# Antibody side chains at the surface of a cytochrome b5 heme-binding domain

The surface covered by this antibody Fv is a patchwork of helices and loops, with nonpolar side chains lying among glutamates and lysines. It belongs to a cytochrome b5 heme-binding domain-containing protein from Euteleostomi. All structures and binding effects here are inferred by computation, not observed.

Target sequence: MAVKGAVFDVSAGKEFYGKGAPYNALAGKDSTRAVAKMSLEPEDLISDTTGLTEEQLKSLDDIFENVYKKKYPIVGYTAQRILNDDGSPNSGFKPEDQPHFKIKDEF

Starting antibody: VH: QVQLVQSGAEVKKPGASVKVSCKASGYSFRNFLIHWVRQAPGQGLEWMGYILPINGYTNYHQNFKDRVTMTRDTSISTAYMELSRLRSDDTAVYYCARMKDGWTALLKDDPWGQGTTVTVSS VL: DIVMSQSPSSLSASVGDRVTITCKSSQSLDVYRLADFLLAWYQQKPGKSPKLLIYWTSIRFSGVPDRFSGSGSGTDFTLTISSLQPEDFATYYCQQQLSSYTFGQGTKLEIK

Antibody residues are labelled heavy or light and numbered sequentially along each chain. Each mutant is built on and compared with the current lead, initially the starting antibody.

## Light Ser99Asn

The model says light Ser99Asn leaves the interface about as strong as before. Either side chain at this CDR-L3 position only grazes target Glu15, which probably explains the indifference, although light Arg33 loses contact with target His100. The change is not kept.

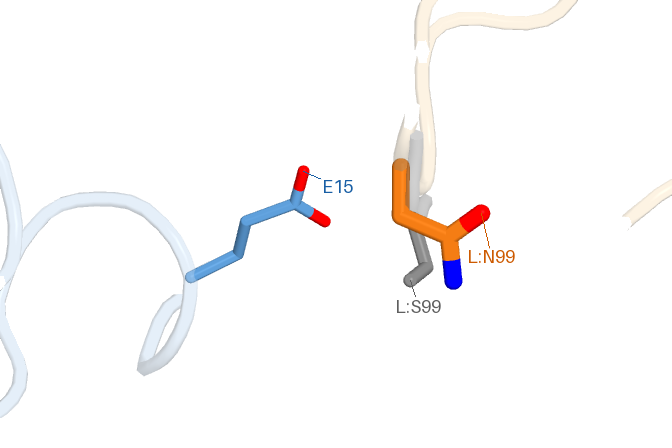
Light Ser99Asn beside target Glu15, with the old side chain gray, the new one orange and the target blue. Here and below, any dashes link polar atoms that lie close in one sampled model; some don't hold up in repeat predictions, and the text doesn't count them.

## Heavy Leu52Ile + heavy Trp103Ser

Under heavy Leu52Ile + heavy Trp103Ser, the interface is predicted to become far weaker. In the current lead, heavy Leu52 (CDR-H2) rests on target Pro22 and Leu40, while heavy Trp103 (CDR-H3) covers target Tyr23, Leu26, Val35, Met38, Ser39 and Leu40. Serine is plausibly too small and polar for that greasy patch, but the mutant cannot be placed reliably and either change could be responsible. Both are dropped.

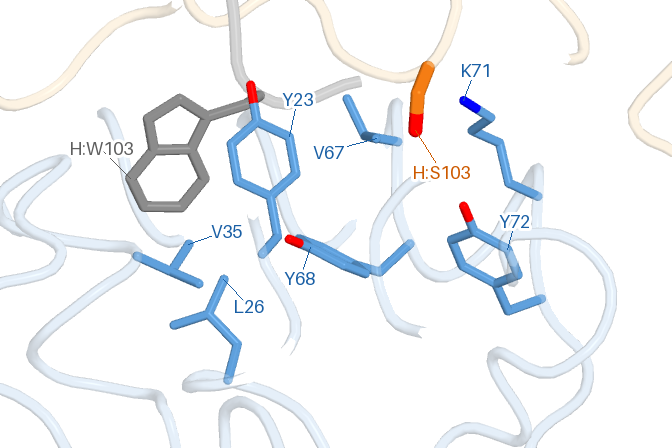
Heavy Trp103Ser, laid onto the earlier pose, near target Tyr23, Leu26 and Val35.

## Heavy Leu106Phe + light Arg33Gln

Modeling suggests that with heavy Leu106Phe + light Arg33Gln the antibody loses much of its affinity. Beforehand, heavy Leu106 (CDR-H3) meets target Asp62 and Ile63, and light Arg33 (CDR-L1) meets target His100. A rigid ring may fit poorly against the helix, though no dependable structure shows this. The current lead stays.

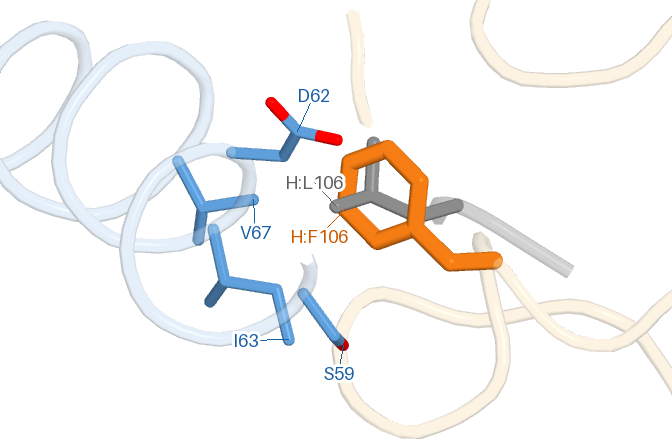
Heavy Leu106Phe with target Ser59, Asp62, Ile63 and Val67.

## Heavy Asn31Ser + light Tyr32Gly

The model says heavy Asn31Ser + light Tyr32Gly strengthens the interface. In CDR-H1, serine keeps asparagine's contact with target Ser39 and its hydrogen bond to the target Leu40 backbone, and now also nestles against that leucine. In CDR-L1, glycine gives up tyrosine's contacts with target Ala12, Pro73 and Lys104. Elsewhere, heavy Arg30 adds packing against target Glu41, and heavy Leu107 leaves target Met38.

Smaller side chains may let the loops settle closer, but neither change can be credited alone. This mutant becomes the current lead.

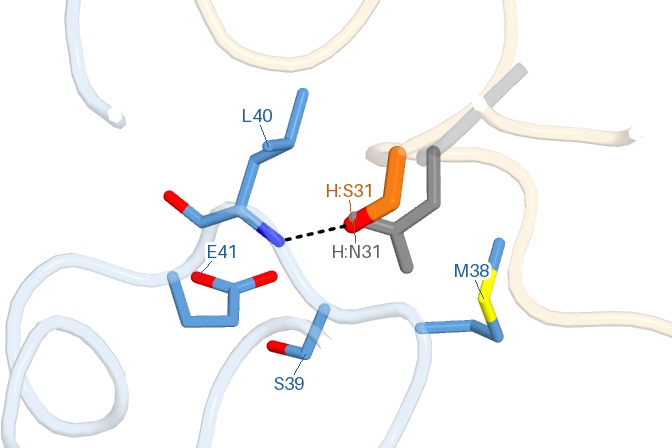
Heavy Asn31Ser with target Met38, Ser39, Leu40 and Glu41.

## Heavy Phe32Tyr + heavy Leu52Trp

Under heavy Phe32Tyr + heavy Leu52Trp, a much weaker interface is expected. Heavy Phe32 (CDR-H1) normally lies on target Met38, and heavy Leu52 on target Pro22 and Leu40. Both replacements are larger, so crowding is possible, although the mutant's binding geometry is uncertain. Neither is kept.

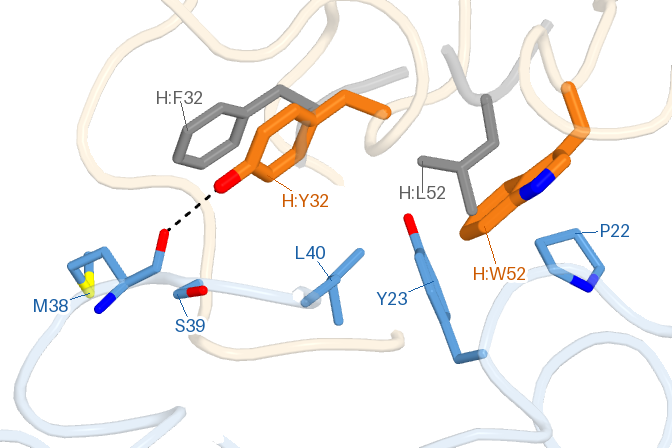
Heavy Phe32Tyr + heavy Leu52Trp with target Pro22, Met38 and Leu40.

## Heavy Arg30Asp + light Phe37Leu

Modeling suggests that heavy Arg30Asp + light Phe37Leu costs a great deal of affinity. In the current lead, heavy Arg30 (CDR-H1) forms a salt bridge with target Glu41, and light Phe37 (CDR-L1) leans on target Lys71. Aspartate could turn attraction into repulsion, but no trustworthy pose emerges and the leucine may contribute. The pair is set aside.

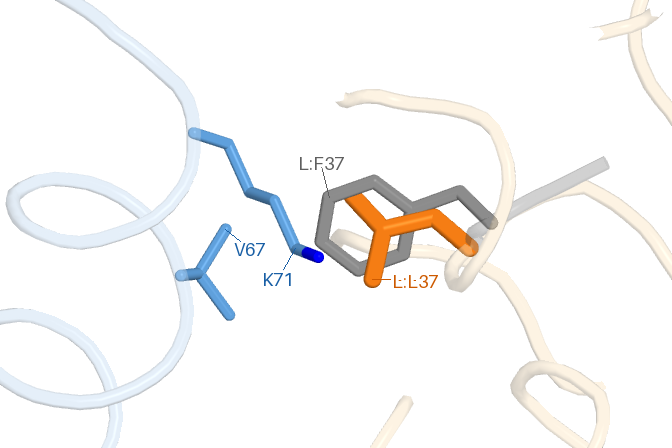
Light Phe37Leu with target Val67 and Lys71.

## Heavy Asp101Thr + light Leu98Pro

The model says heavy Asp101Thr + light Leu98Pro weakens the interface. In CDR-H3, threonine preserves aspartate's hydrogen bond to target Tyr23 but loses the packing against it. In CDR-L3, proline, like leucine, only brushes target Glu15. Heavy Leu107 regains target Met38, and the light Ser99 backbone gains a hydrogen bond to target Glu15. Lost packing or proline's constrained backbone may outweigh these gains. The current lead stands.

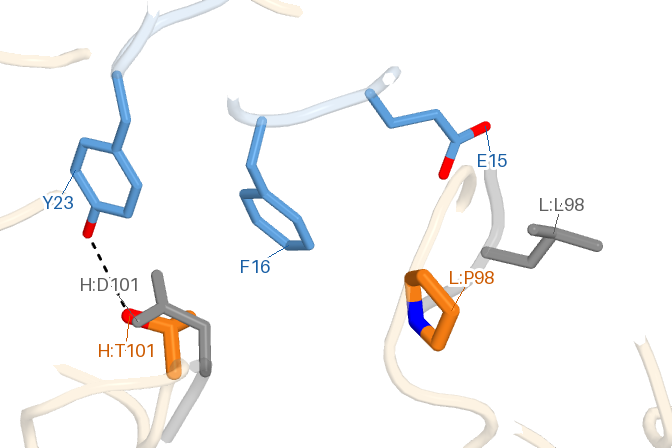
Heavy Asp101Thr + light Leu98Pro with target Glu15, Phe16 and Tyr23.

## Light Arg33Pro + light Phe37Glu

Under light Arg33Pro + light Phe37Glu, the predicted interface is about equally strong. Light Arg33 in the current lead touches target Lys70, His100 and Phe101 and hydrogen-bonds to that lysine's backbone. Proline instead touches target Ala12, Lys71 and Phe101. Glutamate keeps phenylalanine's contact with target Lys71, and heavy Asp101 picks up target Phe16. CDR-L1 seems to trade one set of contacts for a comparable one. Neither change is carried forward.

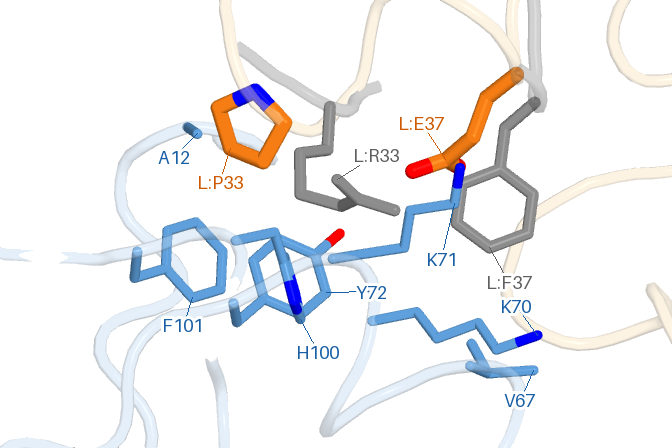
Light Arg33Pro + light Phe37Glu with target Ala12, Lys70, Lys71, His100 and Phe101.

## Heavy Tyr57Leu

Modeling suggests that with heavy Tyr57Leu the antibody gains greatly in affinity. Both side chains at this CDR-H2 position cover target Gly20, Ala21 and Pro22, but leucine lacks tyrosine's hydrogen bond to the glycine backbone. Light Leu38 also reaches target Phe16, while heavy Leu33 loses target Tyr23.

A compact nonpolar side chain may suit this loop of small residues better. A hydrogen bond can be worth little when both partners must shed water to form it. This mutant becomes the current lead.

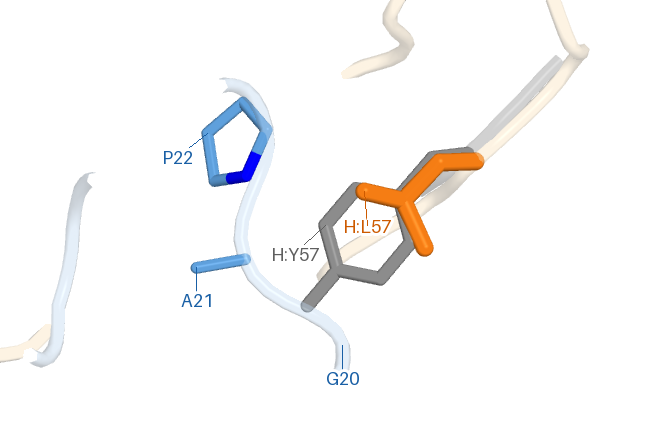
Heavy Tyr57Leu with target Gly20, Ala21 and Pro22.

## Heavy Tyr50Phe + heavy Leu52Phe

The model says heavy Tyr50Phe + heavy Leu52Phe severely weakens the interface. Both original CDR-H2 residues press on target Pro22, and the leucine also meets target Leu40. A ring may not fit where leucine does, or the tyrosine hydroxyl may matter. The complex is too uncertain to tell, and both changes are dropped.

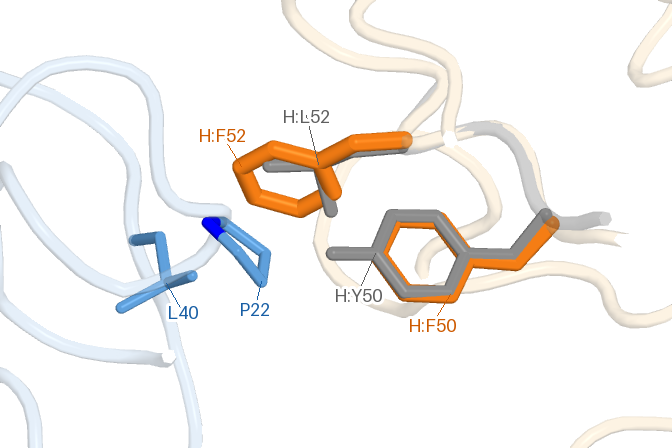
Heavy Tyr50Phe + heavy Leu52Phe with target Pro22 and Leu40.

## Heavy Thr104Phe

Under heavy Thr104Phe, the interface is expected to be neither clearly stronger nor weaker. Threonine scarcely reaches target Met38, whereas phenylalanine spreads over target Tyr23, Leu26, Ala34, Val35, Met38, Ser39 and Leu40.

The rest of CDR-H3 adjusts. Heavy Trp103 exchanges target Leu26 for target Gly13 and Phe16, the heavy Gly102 backbone hydrogen-bonds to target Lys71, and heavy Asp101 loses its hold on target Tyr23. The new ring apparently competes for a patch that is already occupied, so gains and losses may cancel. The change is not kept.

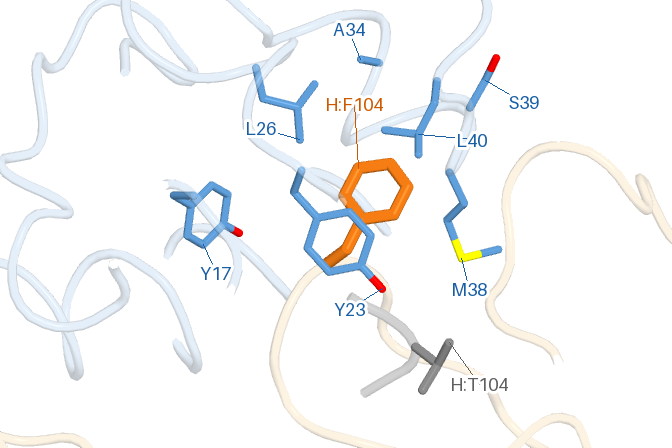
Heavy Thr104Phe, with the old antibody laid onto the new pose, near target Tyr23, Leu26, Met38 and Leu40.

## Heavy Trp103Phe

Modeling suggests that with heavy Trp103Phe the antibody roughly retains its affinity. The smaller ring holds target Tyr23, Leu26, Met38 and Leu40 while releasing target Val35 and Ser39. Heavy Leu106 adds target Ser59, and heavy Leu107 adds target Met38. Phenylalanine thus seems large enough to cover the heart of the patch. The current lead keeps tryptophan.

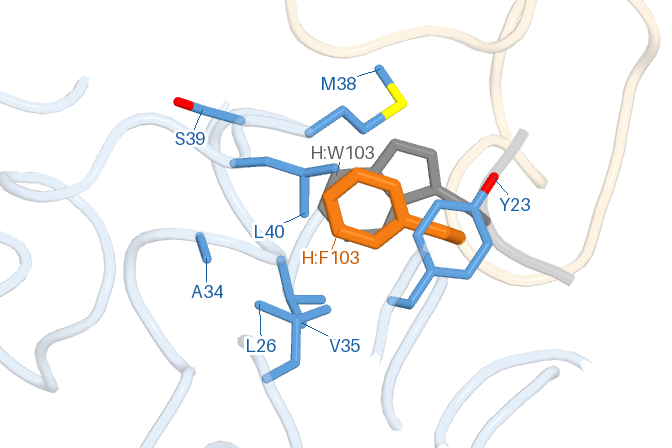
Heavy Trp103Phe with target Tyr23, Leu26, Val35, Met38 and Leu40.

## Heavy Arg30Tyr + heavy Gly102Ser

The model says heavy Arg30Tyr + heavy Gly102Ser greatly weakens the interface. Tyrosine still lies against target Glu41 but cannot form arginine's salt bridge. In CDR-H3, glycine only skims target Val67, while serine's backbone hydrogen-bonds to target Lys71. That lysine loses its salt bridge with light Asp36, and heavy Leu57 slips off target Gly20. The lost charge pairs are a plausible cause, and the mutant is set aside.

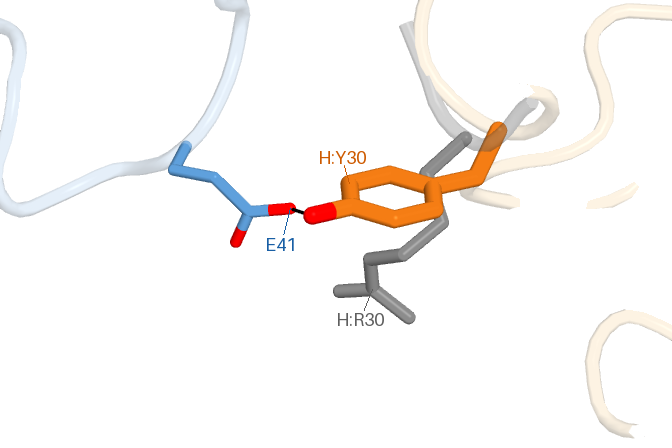
Heavy Arg30Tyr with target Glu41.

## Heavy Arg30Ile + light Asp36Thr

Under heavy Arg30Ile + light Asp36Thr, the computed interface becomes far weaker. Heavy Arg30 pairs with target Glu41, and light Asp36 (CDR-L1) with target Lys71. Neutral replacements can sustain neither salt bridge, which may explain the result, though their own contacts cannot be assigned with confidence. The current lead is unchanged.

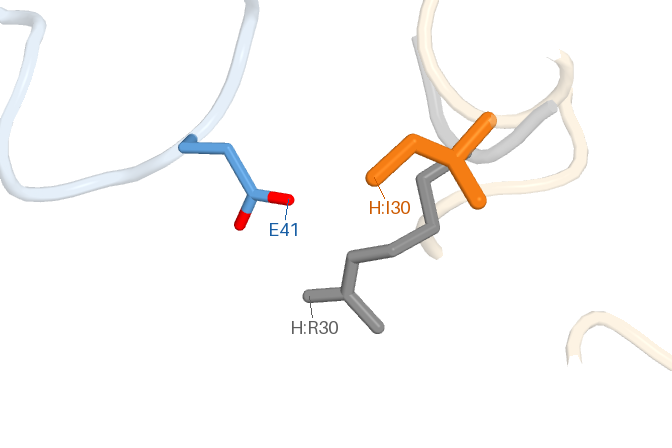
Heavy Arg30Ile with target Glu41.

## Heavy Leu57Lys

Modeling suggests that with heavy Leu57Lys affinity falls sharply. Lysine keeps leucine's contact with target Gly20 but abandons target Ala21 and Pro22, while heavy Leu33 regains target Tyr23. A flexible, charged side chain probably prefers water to this nonpolar loop. Leucine stays.

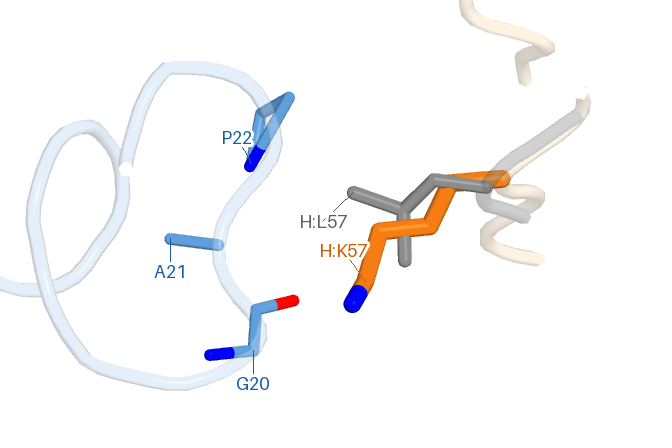
Heavy Leu57Lys with target Gly20, Ala21 and Pro22.

## Heavy Ile54Arg + heavy Trp103Val

The model says heavy Ile54Arg + heavy Trp103Val leaves the interface much weaker. Heavy Ile54 (CDR-H2) ordinarily sits on target Leu40 and Glu41, and heavy Trp103 on the adjoining nonpolar patch. Valine may be too small for that patch, or arginine may be awkward beside the target leucine. No reliable pose settles the matter, and neither change is kept.

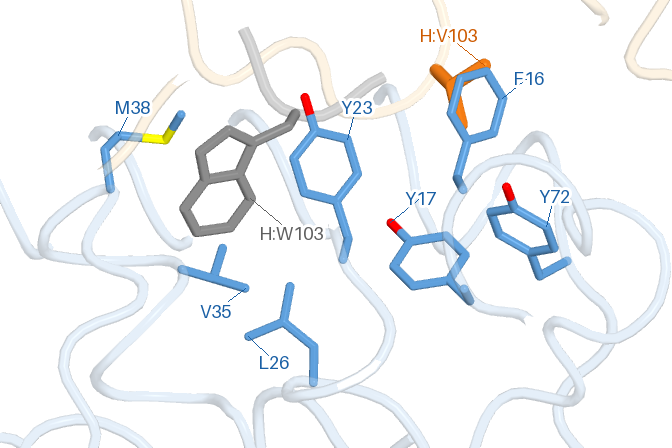
Heavy Trp103Val, laid onto the earlier pose, near target Tyr23, Leu26, Val35 and Met38.

## What this target wants from a binder

The best design in the series carries heavy Asn31Ser + heavy Tyr57Leu + light Tyr32Gly. It is predicted to bind far better than the starting antibody, and its interface is modeled with confidence.

Final sequence: VH: QVQLVQSGAEVKKPGASVKVSCKASGYSFRSFLIHWVRQAPGQGLEWMGYILPINGLTNYHQNFKDRVTMTRDTSISTAYMELSRLRSDDTAVYYCARMKDGWTALLKDDPWGQGTTVTVSS VL: DIVMSQSPSSLSASVGDRVTITCKSSQSLDVGRLADFLLAWYQQKPGKSPKLLIYWTSIRFSGVPDRFSGSGSGTDFTLTISSLQPEDFATYYCQQQLSSYTFGQGTKLEIK

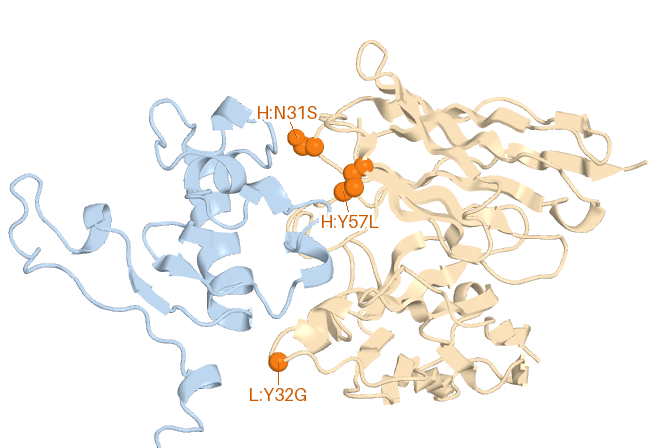
The whole final complex, with the target pale blue, the antibody pale orange and the side chains that differ from the start as orange spheres.

The predictions favor a well-fitted nonpolar core from the heavy chain. The clearest preference is at heavy position 57, where leucine suits target Gly20, Ala21 and Pro22 far better than tyrosine or lysine. At heavy position 103, either tryptophan or phenylalanine serves against target Tyr23, Leu26, Met38 and Leu40, and another ring at heavy position 104 adds no clear benefit.

The remaining advice rests on paired changes and is less certain. The predictions favor leucine at heavy position 52, along with the salt bridges from heavy Arg30 to target Glu41 and from light Asp36 to target Lys71. They also favor the small residues heavy Ser31 and light Gly32 together, while light positions 33 and 37 tolerate some variation. They argue against removing those salt bridges, reshaping heavy Leu52, putting a small side chain at heavy position 103 or placing lysine at heavy position 57.